An arginine juts from a helix of this ASCH domain-containing protein, beside a stretch of mostly hydrophobic surface. A nanobody is modelled against that site and mutated, with each variant built on the best design so far.

Target: MKAITIWQPWAEFIAAGVKHNETRSWATKYRGPIAIHAAVKPIRQVVPLLSEKAFGLMVEKLEKASMANGELLTYFNYGEVIATAELVACHLITEEYLSTLPDTEKALGDYSLGRYAWELRNVKELPEPIKAKGQQGLWSWEA

Starting nanobody: QVQLQESGGGLVQAGGSLRLSCAASGNTDATLDIGWYRQAPGKEREFVAAIIWDGRTYYADSVKGRFTISRDNAKNTVYLQMNSLKPEDTAVYYCASILYGYWGQGTQVTVSS

Backbone model:
Amino acid sequence: MKAITIWQPWAEFIAAGVKHNETRSWATKYRGPIAIHAAVKPIRQVVPLLSEKAFGLMVEKLEKASMANGELLTYFNYGEVIATAELVACHLITEEYLSTLPDTEKALGDYSLGRYAWELRNVKELPEPIKAKGQQGLWSWEA
Amino acid sequence: QVQLQESGGGLVQAGGSLRLSCAASGNTDATLDIGWYRQAPGKEREFVAAIIWDGRTYYADSVKGRFTISRDNAKNTVYLQMNSLKPEDTAVYYCASILYGYWGQGTQVTVSS
């Protein structure tokens, strides 16, 4: 199965069904099953890079998890495949394409013109995350 | 372990000001990213403001321009300066370690007209 490595919290946003596109500087012709792999990068290093909307979504999820489960030291998964999806389209990011997206989606990625949006559908969270060493780009995961 | 203690709550008239304090002790890593939340009776707890390890701040839309979060690293204390208070700001205010899920016990803020 093909896999793509994504920093937290964005990997979790895809797994939870709130982020529907992964943005990249490069296109792919691949279509079909794709594994969502959460990178090893610690969330604290990513937090300063979040837009206000992404930060708000993260703190809402963390607050609700804390109320249900207590301590959050292990809330995010790192270095693991956390979900599978279907890669159904790869869109060049143009002004016309952006006009089709809600503001909430645009706040959850780098939608600079000339980049690509990889459209994901049928996202399924794994019941148990699977440890895997991530690689750059679109890589082959041996499940 | 982390302990978070809120103080500075009370009764204030609409249009008034109040400063809340969150004194933190214990694991210093867990005290780097501190947020304020509030909960009115019968409502869900809601995010108010945060200050993260590099000093960047975030605010809920409902409090932007009226509330200011700040930190005194020497005292390991985070402050919430609340200006132009409205009756809708009446709630129990909690500080929390955002990434670790540690919560203070809360301080009551009541805004009367």

Structures and outcomes here all come from computer prediction, with nothing measured in a lab. Residues are numbered sequentially along each chain, not by an antibody scheme, and every mutation is in the nanobody.

## Positions 32 and 58

What do Leu32→His and Tyr58→Pro do? They are predicted to be strongly deleterious, and the complex has no reliable model. In CDR1, Leu32 lay against the target's Arg44. In CDR2, Tyr58 covered the target's Glu52 and Phe55 and hydrogen-bonded to its Val47 backbone. Proline has neither that reach nor a hydroxyl, and may distort the strand.

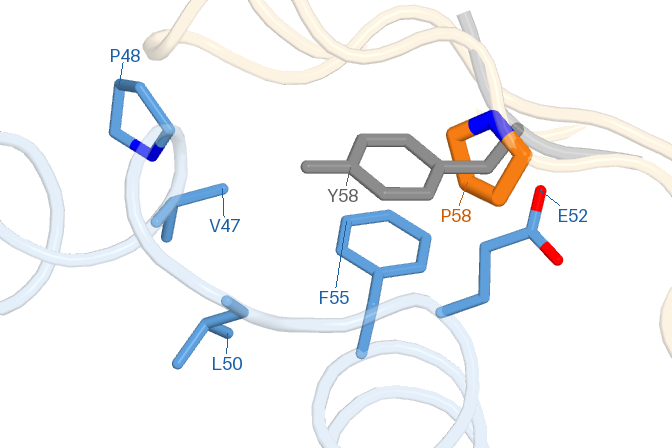
Tyr58→Pro overlaid on the earlier pose, with the old side chain gray, the new one orange, and target residues including Val47, Glu52 and Phe55 blue. Each close-up shows one of several predicted models, with close polar atoms joined by dashes; the description keeps to bonds found in a majority of the models.

## Positions 33, 54 and 101

How about Asp33→Ala, Asp54→Ser and Gly101→Arg? Predicted affinity falls steeply, leaving the pose uncertain. Alanine cannot replace Asp33's salt bridge to the target's Arg44. Asp54 rested on the target's Pro48, while the backbone of Gly101, in CDR3, bonded to its Ser66, where a long arginine may not fit.

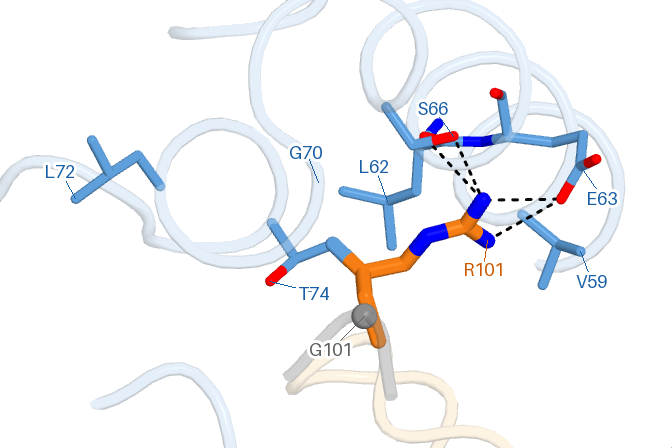
Gly101→Arg near the target's Leu62, Glu63, Ser66 and Leu72.

## Positions 32, 33 and 99

Can the interface take Leu32→His, Asp33→Asn and Leu99→Ser? This variant ranks far worse, with no dependable pose. All three original residues touched the target's Arg44, and Leu99 also met its Ile43. Removing a negative charge and hydrophobic bulk together probably undermines this patch.

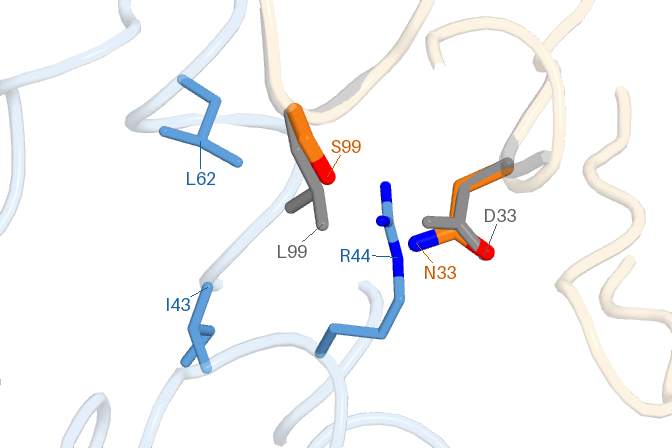
Leu99→Ser and Asp33→Asn overlaid on the earlier pose, beside the target's Ile43, Arg44 and Leu62.

## Positions 29, 54 and 58

What follows from Asp29→Tyr, Asp54→Ile and Tyr58→Met? The predicted effect is strongly negative, and the nanobody cannot be placed confidently. Asp29 made a backbone hydrogen bond with the target's Arg44, and tyrosine removes a nearby negative charge. Isoleucine puts a branched group where Asp54 met the target's Pro48, and methionine lacks Tyr58's ring and hydroxyl.

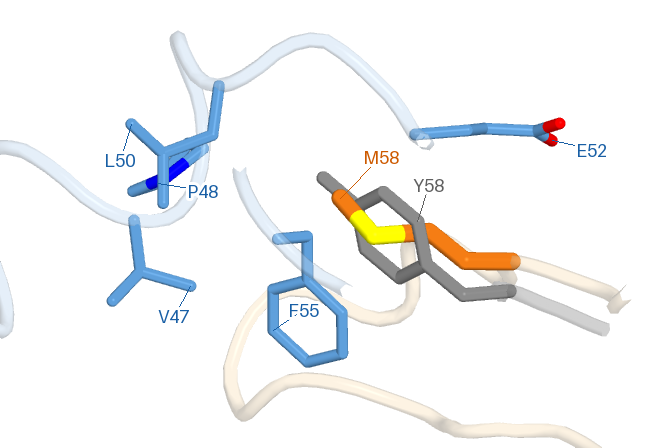
Tyr58→Met near the target's Val47, Glu52 and Phe55.

## Positions 50, 53 and 101

Is there room for Ala50→Arg, Trp53→Asn and Gly101→Val? They are predicted to weaken binding greatly, and no trustworthy pose emerges. Little Ala50 sat against the target's Phe55, probably a tight spot for arginine. Trp53 spread over the target's Arg44 and Pro48, which asparagine is too small to match. Valine restricts the backbone where Gly101 met the target's Ser66.

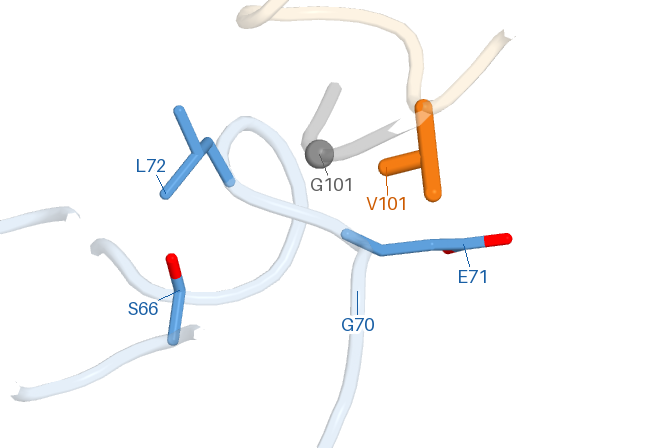
Gly101→Val near the target's Ser66, Gly70, Glu71 and Leu72.

## Positions 28, 29 and 99

What happens with Thr28→Pro, Asp29→Glu and Leu99→Phe? They are predicted to be beneficial, and all three are carried forward in the new best design so far.

Phe99 keeps leucine's contacts with the target's Ile43 and Arg44 and extends to its Val47, Met58, Leu62 and Leu73, apparently filling a hydrophobic pocket. Its backbone also pairs with the target's Leu72 and Leu73. Glu29, one carbon longer than aspartate, keeps the backbone bond and adds a salt bridge to the target's Arg44. Position 28 makes no steady contact either way.

Elsewhere, the nanobody's Tyr59 gains a backbone bond to the target's Glu52, while Leu32, Arg45 and Gly101 lose their contacts with the target's Arg44, Met67 and Ser66, respectively. Phe99 and Glu29 both offer plausible explanations, but neither is tested alone.

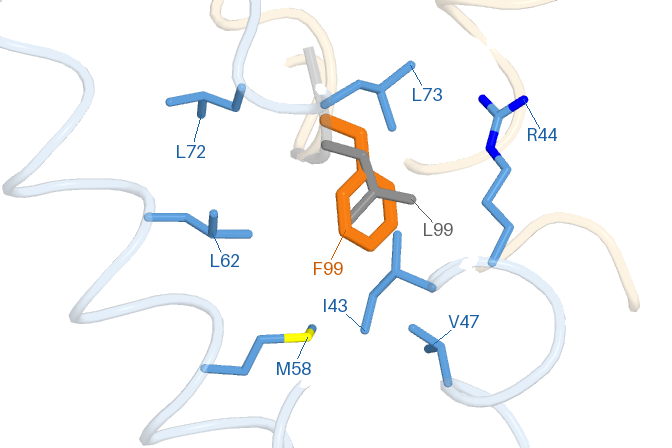
Leu99→Phe among the target's Ile43, Val47, Met58, Leu62 and Leu73.

## Positions 58 and 100

How do Tyr58→Arg and Tyr100→Ser fare? Predicted affinity drops sharply. Arg58 still lies on the target's Glu52 and Phe55 but loses the bond to its Val47 backbone. Ser100 gives up tyrosine's packing on the target's Leu73 and only grazes its Arg44. The nanobody's Tyr37 picks up the target's Val59, while Phe99 slips off Arg44.

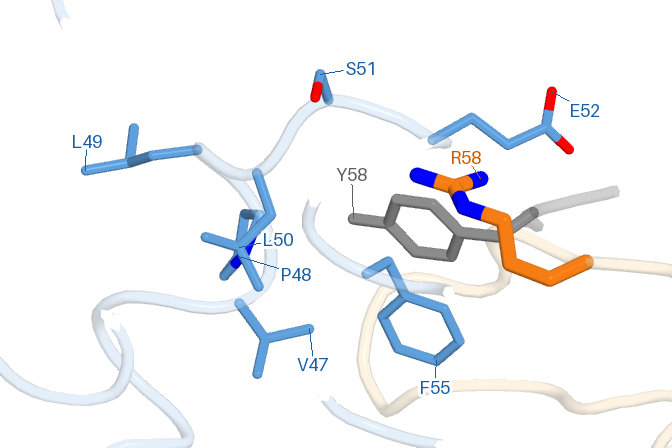
Tyr58→Arg beside the target's Val47, Glu52 and Phe55.

## Positions 54, 58 and 101

And Tyr58→Arg with Asp54→Thr and Gly101→Leu? The variant ranks much worse. Thr54 stays on the target's Pro48, and Arg58 trades the bond to the target's Val47 backbone for one to Leu50. Leu101 meets the target's Leu62, Glu63, Ser66 and Leu72, where glycine only brushed Leu72. The contacts do not explain the fall, so added contact is no guarantee of improvement.

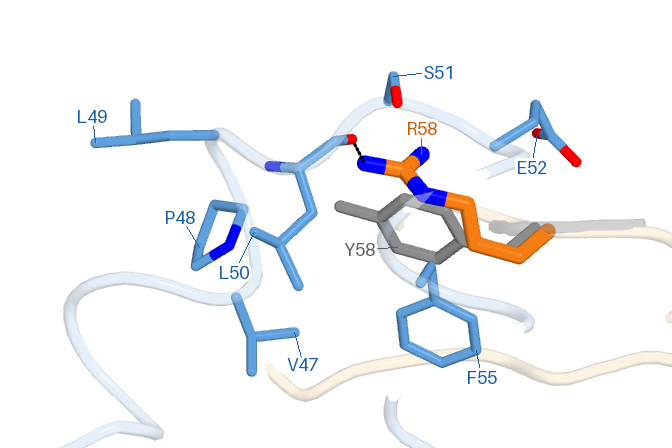
Tyr58→Arg near the target's Val47, Leu50, Glu52 and Phe55.

## Positions 57 and 100

What comes of Thr57→Lys and Tyr100→Leu? Their predicted effect is heavily negative. Lys57 loses threonine's faint touch on the target's Glu52, and Leu100 leaves the target's Leu73, just skimming Thr74. Phe99 loses its packing on the target's Leu62 and its backbone bond to Leu73. The nanobody's Phe47 gains the target's Glu60, but Tyr59 lets go of Glu52. Tyr100 may therefore help seat its neighbour.

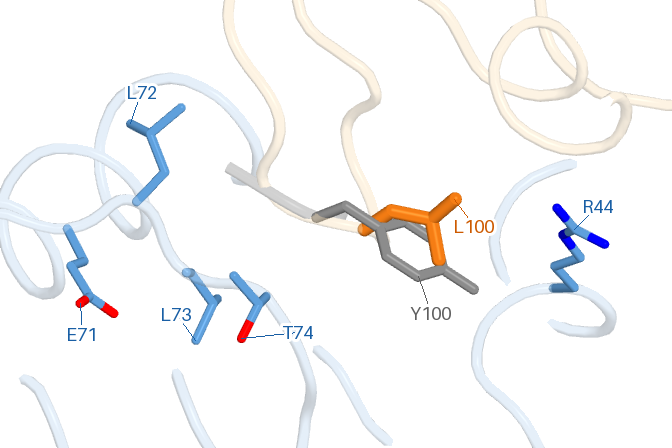
Tyr100→Leu near the target's Leu72, Leu73 and Thr74.

## Positions 33, 52 and 58

Where do Asp33→Asn, Ile52→Tyr and Tyr58→Leu lead? They are predicted to be very deleterious, with no credible pose. Asparagine cannot form Asp33's salt bridge. Ile52 nestled among the target's Val47, Pro48 and Phe55, where tyrosine may be too large, and leucine cannot supply Tyr58's side-chain hydrogen bond.

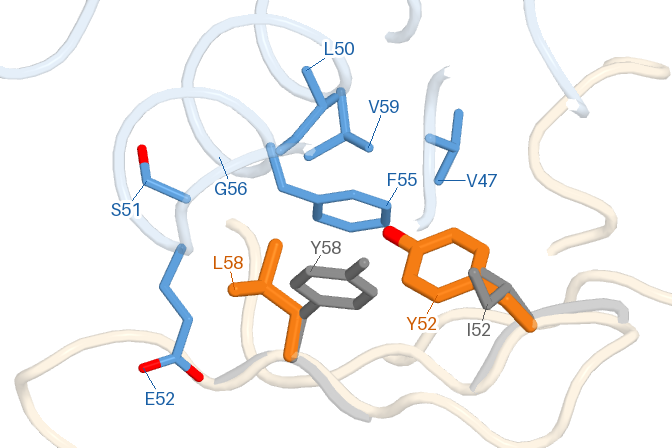
Tyr58→Leu and Ile52→Tyr overlaid on the earlier pose, near the target's Val47, Glu52 and Phe55.

## Positions 33, 99 and 101

What about Asp33→Tyr, Phe99→Lys and Gly101→Tyr? Predicted affinity plunges, and the pose is unresolved. Lysine would bring a positive charge into Phe99's hydrophobic pocket just as Asp33's charge disappears from beside the target's Arg44. Tyr101 adds bulk near the target's Leu72.

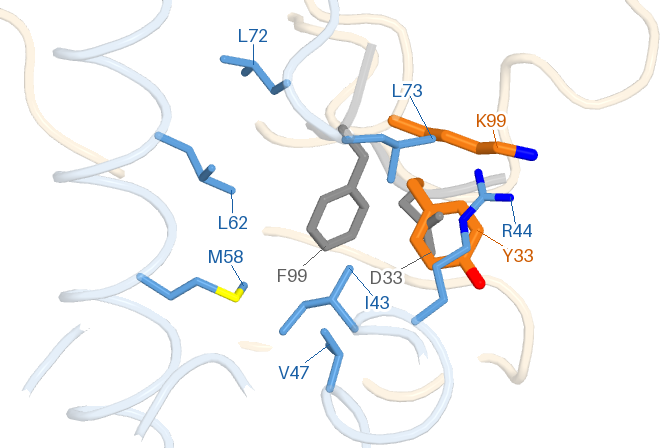
Phe99→Lys and Asp33→Tyr overlaid on the earlier pose, near the target's Ile43, Arg44, Met58 and Leu62.

## Positions 50 and 59

How does Ala50→Arg do alongside Tyr59→Phe? The pair ranks far worse and yields no convincing complex. Tyr59 reached the target's Glu52 through a backbone bond, which phenylalanine could in principle keep. Suspicion falls more on arginine crowding the target's Phe55.

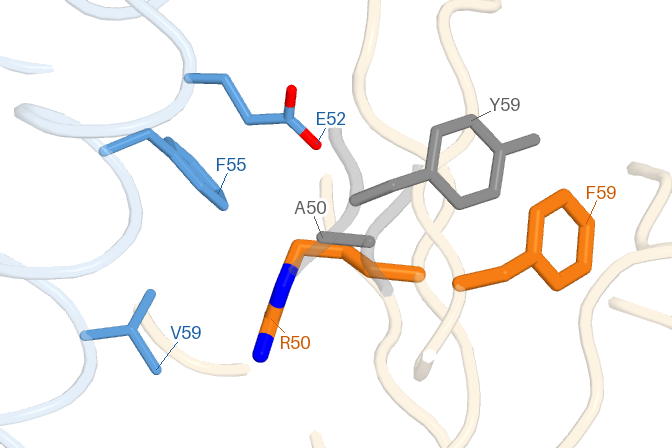
Ala50→Arg and Tyr59→Phe near the target's Glu52, Phe55 and Val59.

## Positions 59 and 99

What is the effect of Tyr59→Glu and Phe99→Ile? Binding is predicted to weaken severely, with no settled pose. Isoleucine is hydrophobic but probably cannot span the pocket as the ring does. Glu59 may also be repelled by the target's Glu52.

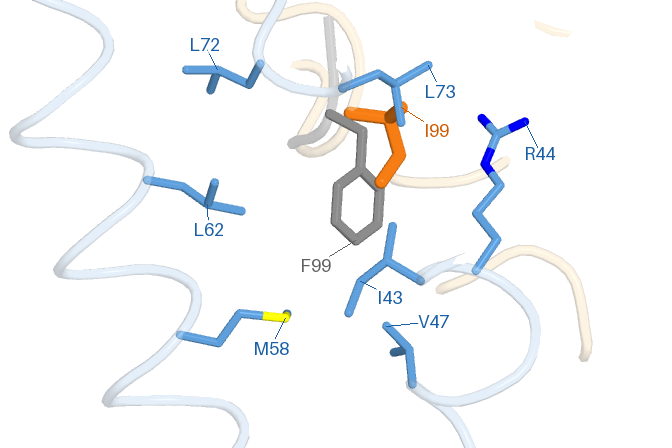
Phe99→Ile overlaid on the earlier pose, among the target's Ile43, Val47, Met58 and Leu62.

## Positions 99 and 100

What do Phe99→Tyr and Tyr100→Ser bring? The predicted effect is again strongly negative, and the placement is unreliable. Tyr99 could bury a hydroxyl among nonpolar side chains. However, serine removes the ring that lay on the target's Leu73 and appeared in an earlier poor variant, so the hydroxyl may not be to blame.

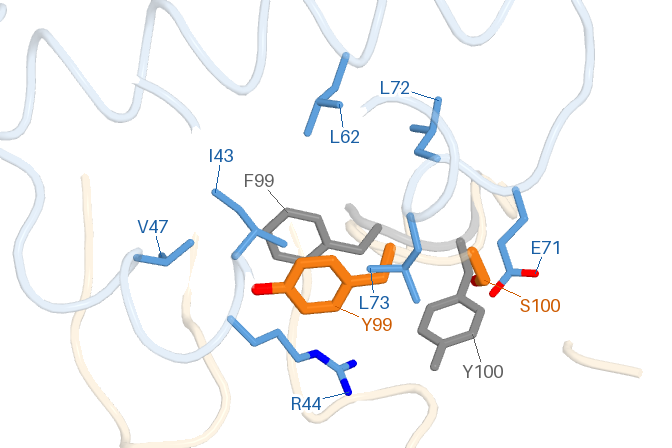
Phe99→Tyr and Tyr100→Ser overlaid on the earlier pose, near the target's Ile43, Leu62 and Leu73.

## Positions 54 and 56

How do Asp54→Asn and Arg56→Lys compare? They are predicted to strengthen binding, and both are kept. Lys56 preserves arginine's packing on the target's Pro48 and the hydrogen bond to its backbone. Asn54 sheds a negative charge and now only brushes Pro48. Neither adds a contact, so the reason for the gain is unclear.

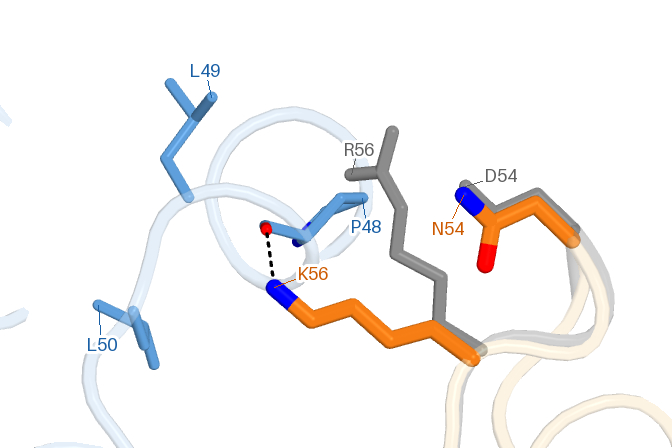
Arg56→Lys and Asp54→Asn beside the target's Pro48, Leu49 and Leu50.

## What this target wants

The best design overall carries Thr28→Pro, Asp29→Glu, Asp54→Asn, Arg56→Lys and Leu99→Phe. It ranks far better than the start, and its interface is predicted with confidence.

Final nanobody: QVQLQESGGGLVQAGGSLRLSCAASGNPEATLDIGWYRQAPGKEREFVAAIIWNGKTYYADSVKGRFTISRDNAKNTVYLQMNSLKPEDTAVYYCASIFYGYWGQGTQVTVSS

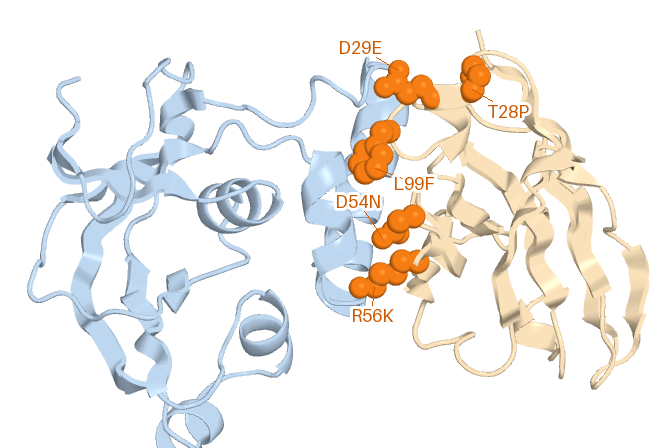
The final complex, with the target pale blue, the nanobody pale orange and the mutated side chains as orange spheres.

Mutations always came in groups, so advice on any one position is an inference. The predictions favor acidic side chains at binder positions 29 and 33 to flank the target's Arg44. They favor phenylalanine at 99 in the pocket formed by the target's Ile43, Val47, Met58, Leu62 and Leu73, with Tyr100 beside it.

In CDR2, they favor a small Ala50, a compact Ile52 and the rings of Trp53 and Tyr58 over the target's surface from Arg44 to Phe55, with Asn54 and Lys56 by its Pro48. The framework contributes too: Phe47 covers the target's Phe55 and Val59, Tyr37, Arg45 and Trp103 gather around its Glu63, and Lys64 pairs with its Glu52.

The changes to avoid, judging by these predictions, are neutralizing Asp33, replacing Tyr58 or Tyr100, enlarging Ala50 or Gly101, and putting a small or charged side chain at position 99.